# Reading an interface one mutation at a time: a minibinder on a gamma-glutamylcyclotransferase family protein

The target is a gamma-glutamylcyclotransferase family protein from Algihabitans, and the binder is a 63-residue minibinder.

Target sequence: MRVFFYGTLLDTDIRRAVLQDLCDSLTMTPAELPSFRRVTARDSDYPVLVPCPSGRVKGYLADGLDLQGLARAAYFEGAKYHPVQRAVRDSSGQWETAWLFLPVTPRHHANRTRWSLLRWQRQRKRRVLSMTKRWMAEFGARSLVGSDLSWQGRRTLRRLEQDRALAAHSHKGGFSRNTTRGRAAA

Starting binder sequence: MSKEDKDINWAITFLALLNAFEKDKGSSKKYRKEIKKYLKKLIKKYEDSEKFKEVKKVIEKYL

Modelled complex:
């Protein structure tokens, strides 16, 4: 699967914390997402994309993600982001279809200030990396002990069960509120 | 790690991905169908396993 990274997953340490050993099989190549600007967000350590017809967002195409890698990325992004397919332009000028995670509510909290990876690494990364490691420790059952599910695996299953119950309740009620709750994940 | 343990890890991985894709149903329909098909196969494969019972309960909520 092919994914376009434009935010905190551009940072090597964040990417390692999220994808673990799966990083070793990735091919990362420069690419550009048209028709967006990448900006800072109010009360957030993470960038948002704002529609901008003349805008271009520099990032990387990641090749070699398997379904486990994509699931880890989706878990990292959490409820505030959703996967979509977009055309990006690779370094050879060819158009490629890639998955990317868009913020659910991008424009309401968007600042005018462009988001910079270097500035973010200086000002925000230490806290975000610590939070990311704790968040990702709850993913999956990578540390099974004997024949039993790990504590992390059981917590992940309970969270998935809860998310499904909330989705079913919202659908039943006919009300779907886009209630953004703060998460440690980008 | 046993074959069942590996399949449990994959089941949890696919449930996380299915959860993420169901938040955006438009472009993910093909992948969601493939994941559900795989999870149904795991339920049948481990229908007599006490260890898999907890995982099966969560899978069924996503099917």
């Amino acid at each position: 699967m092919r994914v376009f990274f434009y935010g905190t997953l551009l940072d090597t340490d964040i990417r390692r914390a999220v994808l673990q050993d799966l990083c070793d099989s990735l091919t990362m190549t420069p690419a550009e997402l048209p028709s967006f600007r990448r900006v800072t967000a109010r009360d957030s350590d993470y960038p948002v994309l704002v529609p901008c017809p003349s805008g271009r967002v520099k990032g990387y195409l990641a090749d070699g993600l398997d379904l486990q890698g994509l699931a880890r990325a989706a878990y990292f992004e959490g409820a505030k982001y959703h996967p979509v397919q977009r055309a990006v332009r690779d370094s050879s000028g060819q158009w490629e279809t890639a998955w990317l995670f868009l913020p659910v509510t991008p424009r309401h909290h968007a600042n005018r200030t462009r988001w910079s990876l270097l500035r973010w690494q200086r000002q925000r990364k230490r806290r975000v990396l610590s939070m990311t490691k704790r968040w990702m420790a709850e993913f999956g059952a990578r540390s099974l002990v004997g024949s039993d599910l790990s504590w992390q695996g059981r917590r992940t299953l309970r969270r998935l069960e809860q998310d499904r119950a909330l989705a079913a309740h919202s659908h039943k009620g006919g009300f779907s509120r886009n209630t953004t709750r703060g998460r440690a994940a980008a | 790690m046993s074959k069942e343990d590996k399949d449990i890890n994959w089941a949890i991985t696919f449930l996380a991905l299915l959860n993420a894709f169901e938040k955006d149903k438009g472009s993910s329909k093909k992948y969601r169908k493939e994941i559900k098909k795989y999870l149904k196969k795991l339920i049948k494969k481990y229908e007599d396993s006490e260890k898999f019972k907890e995982v099966k309960k969560v899978i069924e909520k996503y099917l």

Nothing here was measured: the structures are computed, and the effect of each sequence change is inferred from how a structure prediction model rates the interface.

## Across the three helices: positions 17, 31, 54, 21 and 28

Step 1 makes one mutation, L to Y at position 17, in the binder's helix 1. Predicted binding is weaker, so the working design remains the starting sequence. The model does not settle on one placement of the binder on the target, either before or after the change, so there are no reliable contacts to compare. Tyrosine is larger than leucine and brings a hydroxyl group and an aromatic ring, but which of these matters cannot be read from the structures.

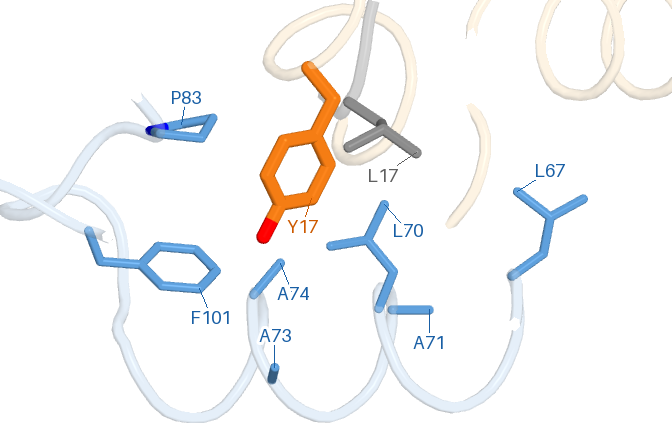
L17Y in close-up, with the old side chain in gray, the new one in orange and the target's L67, L70, A71, A73, A74, P83 and F101 in blue. Throughout, dashed lines are the polar contacts of just the one model drawn; the text counts only contacts that most of the models share.

Step 2 pairs Y to K at position 31, in helix 2, with E to Q at position 54, in helix 3. The double mutant comes out behind in the prediction, and the working design is unchanged. The first mutation trades an aromatic ring for a flexible positive charge; the second removes a negative charge while keeping a similar size. The binder's placement is still unsettled, so the contacts explain nothing here, and the two mutations cannot be told apart.

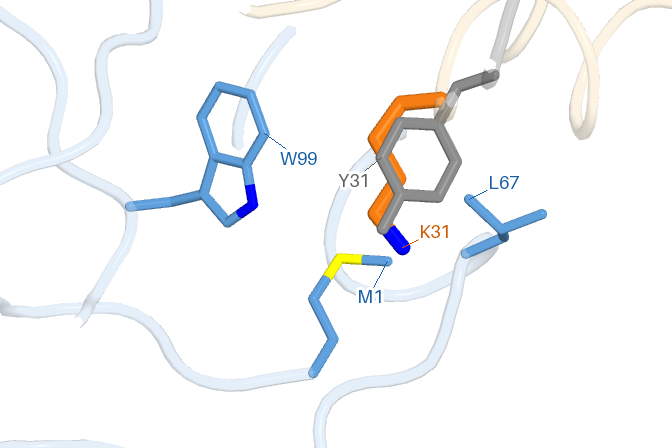
Y31K in close-up, with the target's M1, L67 and W99.

Step 3 pairs F to I at position 21, in helix 1, with S to I at position 28, in the loop that follows it. This pair scores below the working design and is not kept. One mutation gives up an aromatic ring, while the other turns a small polar residue into a greasy one. Without a settled placement, it stays open which of them costs more, or whether both do.

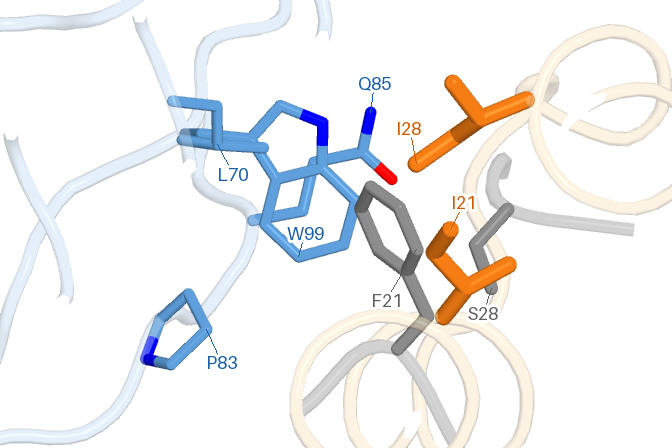
F21I and S28I in close-up, with the target's L70, P83, Q85 and W99.

## The first half of helix 1: positions 14, 10 and 16

Step 4 makes one mutation, F to Y at position 14, in helix 1. The predicted effect is positive, and Y14 is carried forward. The model now places the binder clearly enough for contacts to be read, and Y14 lies against the target's L67 and A71. Tyrosine keeps the aromatic ring of phenylalanine and adds a hydroxyl. With no earlier contacts for comparison, what that hydroxyl contributes is unclear.

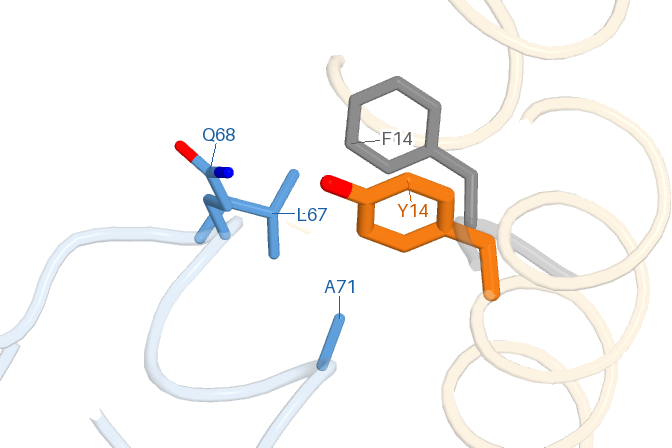
F14Y in close-up, with the target's L67, Q68 and A71.

Step 5 pairs W to S at position 10 with A to K at position 16, both in helix 1. The double mutant is predicted to stabilize the complex, and both changes join the working design. W10 had been resting on the target's A71, R72 and F139, whereas S10 only grazes F139. A16 had touched L160; K16 instead hydrogen-bonds through its side chain to the backbone of A74, G78 and Y81, and lies along A74 and P83. A likely reason is that a long, charged side chain can satisfy polar backbone groups that alanine cannot reach, although the pair was never split.

Elsewhere, the binder's L15 now meets L160, K51 hydrogen-bonds to the backbone of S147, and E54 touches L149. The binder's own M1 lets go of A141.

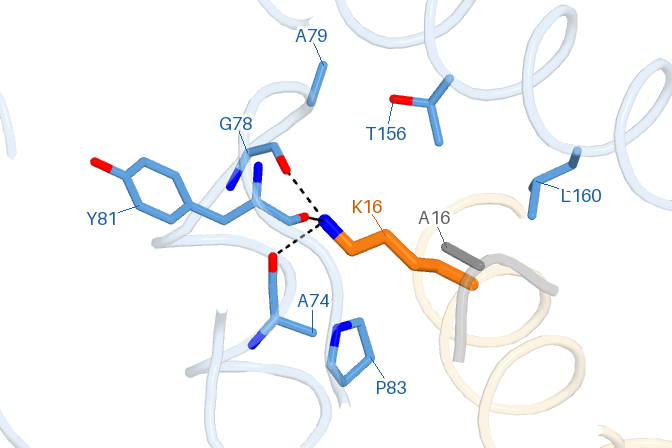
A16K in close-up, with the target's A74, G78, A79, Y81, P83, T156 and L160.

## Further along helix 1, and across to helix 3: positions 20, 51 and 16

Step 6 pairs A to M at position 20, in helix 1, with K to S at position 51, in helix 3. Predicted binding is much weaker, and the working design stays as it was. A20 had nestled against the target's P83 and W99, while K51 had contacted S147 and D148 and hydrogen-bonded to the backbone of S147. With both changes in place, the model no longer settles on a placement. Methionine may simply be too big for the spot alanine fills, but the loss of K51 could contribute as well.

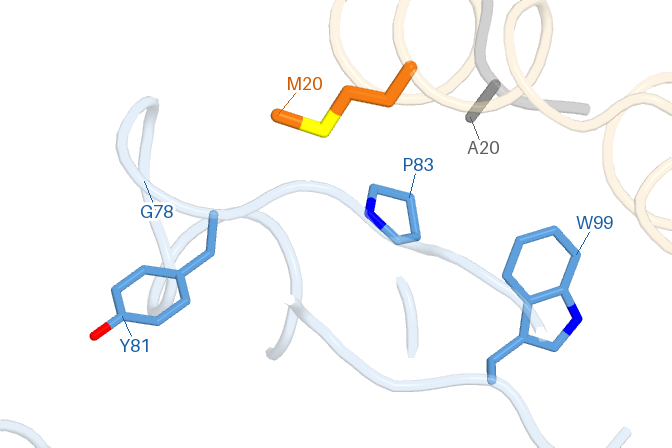
A20M in close-up, with the target's G78, Y81, P83 and W99.

Step 7 makes one mutation, K to Y at position 16, in helix 1. It is predicted to destabilize the complex, so K16 stays. Y16 keeps a side-chain hydrogen bond to the backbone of Y81 but loses those to A74 and G78. It touches A79, H82 and P83 instead. Nearby, T13 comes away from A74 and Y75, and L15 from L160. There are gains too: the binder's M1 meets A141, N9 meets R142, and Y31 hydrogen-bonds to the backbone of the target's M1. Because this mutation stands alone, the drop belongs to position 16, plausibly because tyrosine replaces fewer of the polar contacts than lysine makes.

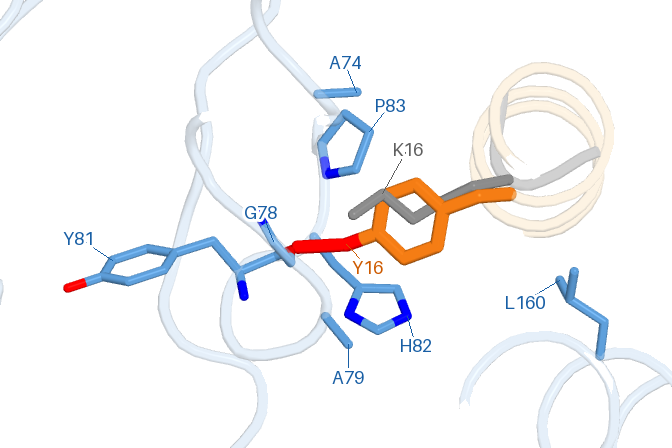
K16Y in close-up, with the target's A74, G78, A79, Y81, H82, P83 and L160.

## The outer helices and the leucines of helix 1: positions 31, 61, 20, 22, 15 and 17

Step 8 pairs Y to K at position 31, in helix 2, with K to I at position 61, in helix 3. The result falls behind the working design in the prediction, and neither change is kept. Y31 had covered the target's M1 and L67; K31 reaches only M1. K61 had formed a salt bridge with E161, which isoleucine, having no charge, cannot do. I61 still touches E161, adds R164, and keeps the hydrogen bond from its own backbone to R164.

The binder's K57 picks up a salt bridge with E161, but I8 loses L149, K16 loses its packing on A74, and K51 loses its hydrogen bond to the backbone of S147. The shares of the two mutations remain unknown.

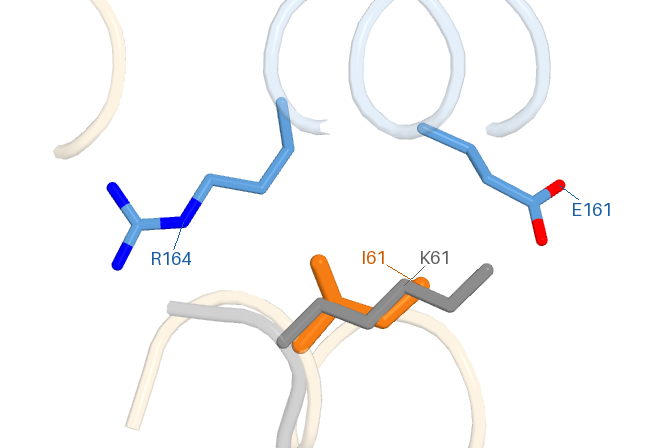
K61I in close-up, with the target's E161 and R164.

Step 9 pairs A to K at position 20 with E to D at position 22, both in helix 1. The predicted effect is strongly negative, and the working design is retained. A20 had sat against the target's P83 and W99, and E22 had held a salt bridge with R164. Afterwards no settled placement remains. Lysine is long and charged, probably a poor match for the close, largely nonpolar surroundings of position 20. Aspartate keeps the charge of glutamate on a shorter side chain, and its part in the loss is not isolated.

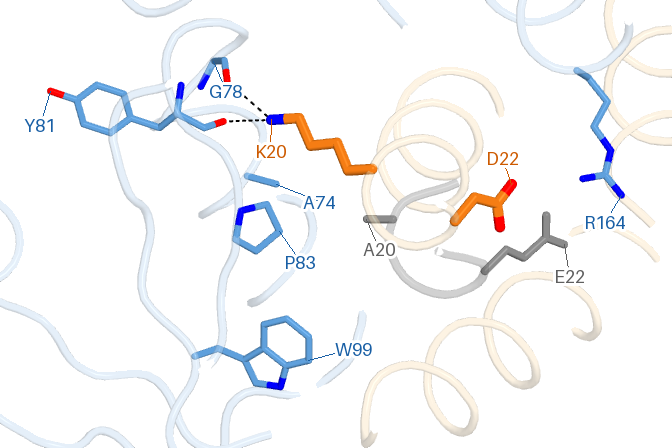
A20K and E22D in close-up, with the target's A74, G78, Y81, P83, W99 and R164.

Step 10 pairs L to F at position 15 with L to F at position 17, both in helix 1. The double mutant scores far below the working design, which keeps its two leucines. L15 had rested on the target's L160, and L17 on L70, A71 and A74. With two phenylalanines, the placement is lost. The rings are bulkier than the leucines, which may be more than this surface can take, though the step does not show which position suffers.

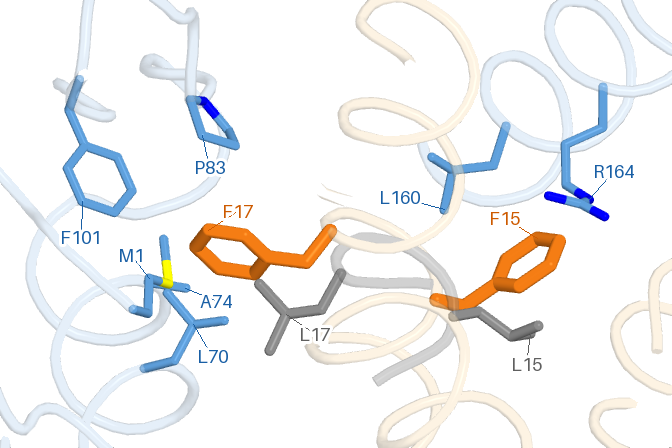
L15F and L17F in close-up, with the target's M1, L70, A74, P83, F101, L160 and R164.

## The loop, helix 2 and both ends of helix 1: positions 24, 34, 3, 6, 16 and 23

Step 11 pairs D to Q at position 24, in the loop after helix 1, with E to I at position 34, in helix 2. Predicted binding is stronger, and both mutations are carried forward. D24 had only packed against the target's Q85; Q24 also hydrogen-bonds to Q85 and touches W99. E34 had brushed L67, while I34 sits firmly against it. Both changes remove a negative charge facing uncharged neighbors, which may be why they suit the site, but their contributions are not separated.

The backbone of K6 also gains a hydrogen bond with the backbone of G140, while K16 and L17 lose their packing on A74.

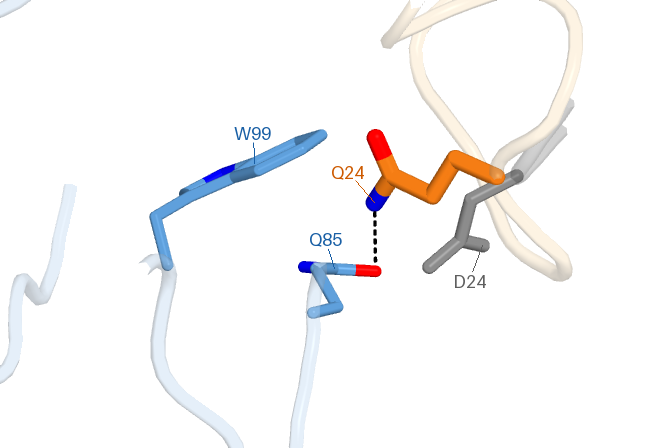
D24Q in close-up, with the target's Q85 and W99.

Step 12 pairs K to Y at position 3 with K to L at position 6, both near the start of helix 1. The complex is predicted to be greatly destabilized, and both lysines stay. Position 3 has no steady contact with the target before or after. K6 had packed on G140 and A141 and shared the backbone hydrogen bond with G140; L6 merely skims G140. N9 loses its hydrogen bond to the backbone of A141, and the whole binder shifts on the target. The contacts do not reveal which mutation sets off that shift.

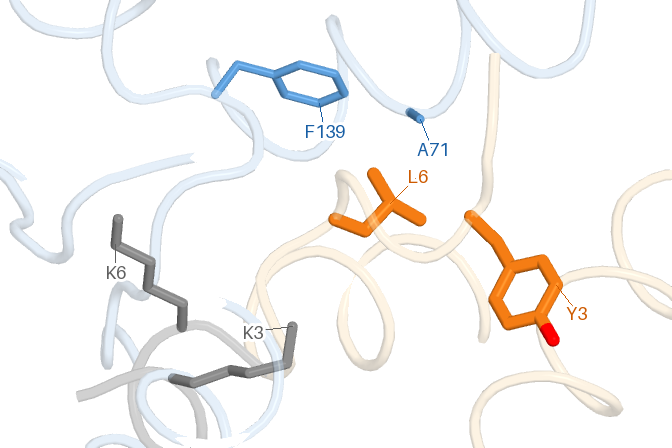
K3Y and K6L in close-up, with the old binder laid onto the new pose and the target's A71 and F139 shown.

Step 13 pairs K to L at position 16 with K to N at position 23, at the two ends of helix 1's central stretch. The pair comes out far behind in the prediction, so the working design does not change. K16 had hydrogen-bonded to the backbone of G78 and Y81 and touched P83 and T156, despite lying close to the like charge of R159. L16 only grazes A74, R159 and L160. K23 had formed a salt bridge with D163, whereas N23 just brushes F175.

Other contacts go too: K6's backbone bond with G140, N9's packing on Y75, and F21's on the target's M1. The likely common thread is that neither replacement carries the positive charge of lysine.

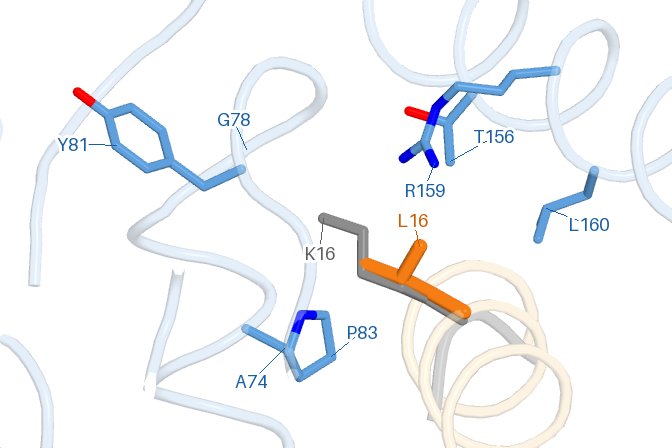
K16L in close-up, with the target's A74, G78, Y81, P83, T156, R159 and L160.

## Helix 1 against helix 3, then the loop and helix 2: positions 15, 54, 28 and 43

Step 14 pairs L to A at position 15, in helix 1, with E to Y at position 54, in helix 3. The prediction is essentially level with the working design, which is kept. A15 hardly reaches L160, where L15 had packed. E54 had touched L149 and paired its charge with R154; Y54 spreads over L149, L157 and E161 and hydrogen-bonds to E161. N19 gains a hydrogen bond to D163, but K61 loses both its packing and its salt bridge with E161. Gains and losses may roughly cancel.

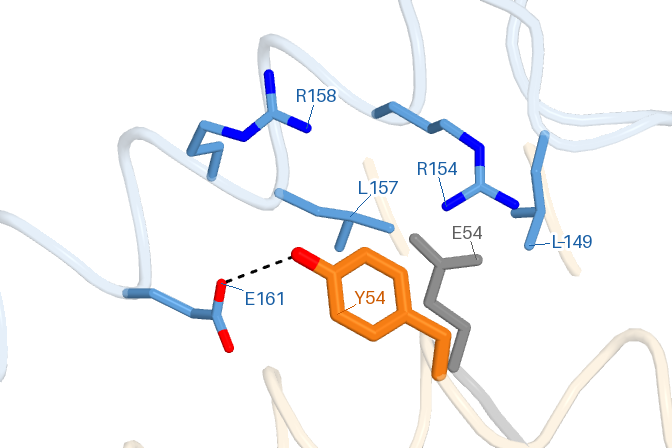
E54Y in close-up, with the target's L149, R154, L157, R158 and E161.

Step 15 pairs S to F at position 28, in the loop after helix 1, with I to V at position 43, in helix 2. The double mutant comes out ahead in the prediction, and both changes are adopted. S28 had no steady contact, while F28 packs on the target's M1 and W99, where a large aromatic side chain plausibly offers more than a small polar one. Position 43 touches nothing steadily before or after. E54 also gains contact with L157. The contacts point toward F28, but V43 was not tested apart from it.

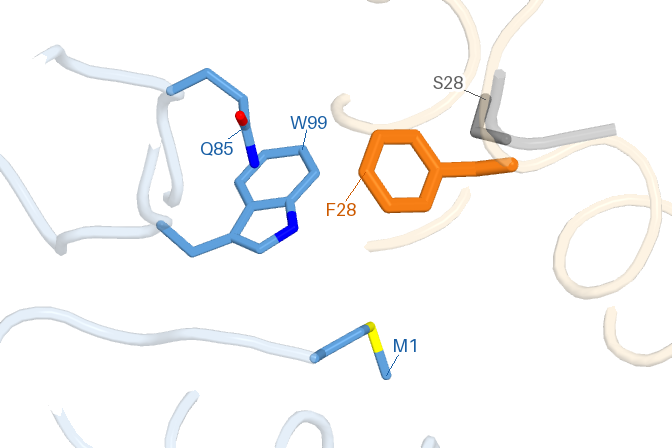
S28F in close-up, with the target's M1, Q85 and W99.

## The complete interface

The working design after step 15 is the overall best, and its predicted binding is far stronger than that of the starting sequence. It carries S10, Y14, K16, Q24, F28, I34 and V43.

Final binder sequence: MSKEDKDINSAITYLKLLNAFEKQKGSFKKYRKIIKKYLKKLVKKYEDSEKFKEVKKVIEKYL

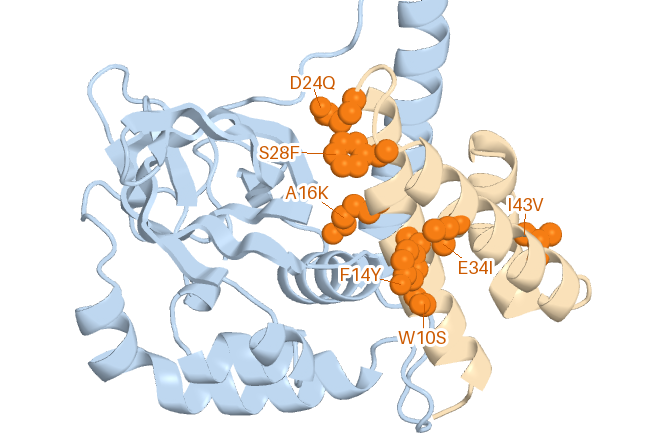
The whole final complex, with the target in pale blue, the binder in pale orange and the side chains that differ from the start as orange spheres.

## What this target wants from a binder

The predictions favor a helix 1 that lays a nonpolar face on the target. In the final model, L17 sits on L70, A71 and A74, I12 on G153, T156 and L157, and F21 on M1, L67, L70 and W99. Position 17 favors leucine: tyrosine alone fell behind, as did phenylalanine alongside L15F. Position 20, against P83 and W99, seems to need something small, since methionine and lysine both did badly, though each came with a second mutation.

Position 16 favors lysine, whose side chain hydrogen-bonds to the backbone of A74, G78 and Y81. Tyrosine was worse on its own, and leucine was much worse in a pair.

Around the target's M1, L67 and W99, the predictions favor aromatic or greasy side chains: Y14, F28, Y31 and I34. Lysine at position 31 fell behind twice, each time with a partner. At position 24, next to Q85, uncharged, polar glutamine looks preferable to aspartate.

At the rim, matched charges are worth keeping: E22 with R164, K23 with D163, K61 with E161. Every mutation tried at these positions lost ground, but always in company. Position 54 appears more tolerant, as tyrosine there, together with L15A, came out level.

The things to avoid, then, are bulk at position 20, aromatic rings at position 17, and the loss of lysine at position 16. Only the tyrosine results at 16 and 17 come from single mutations, so the other lessons are best held loosely and tested one change at a time.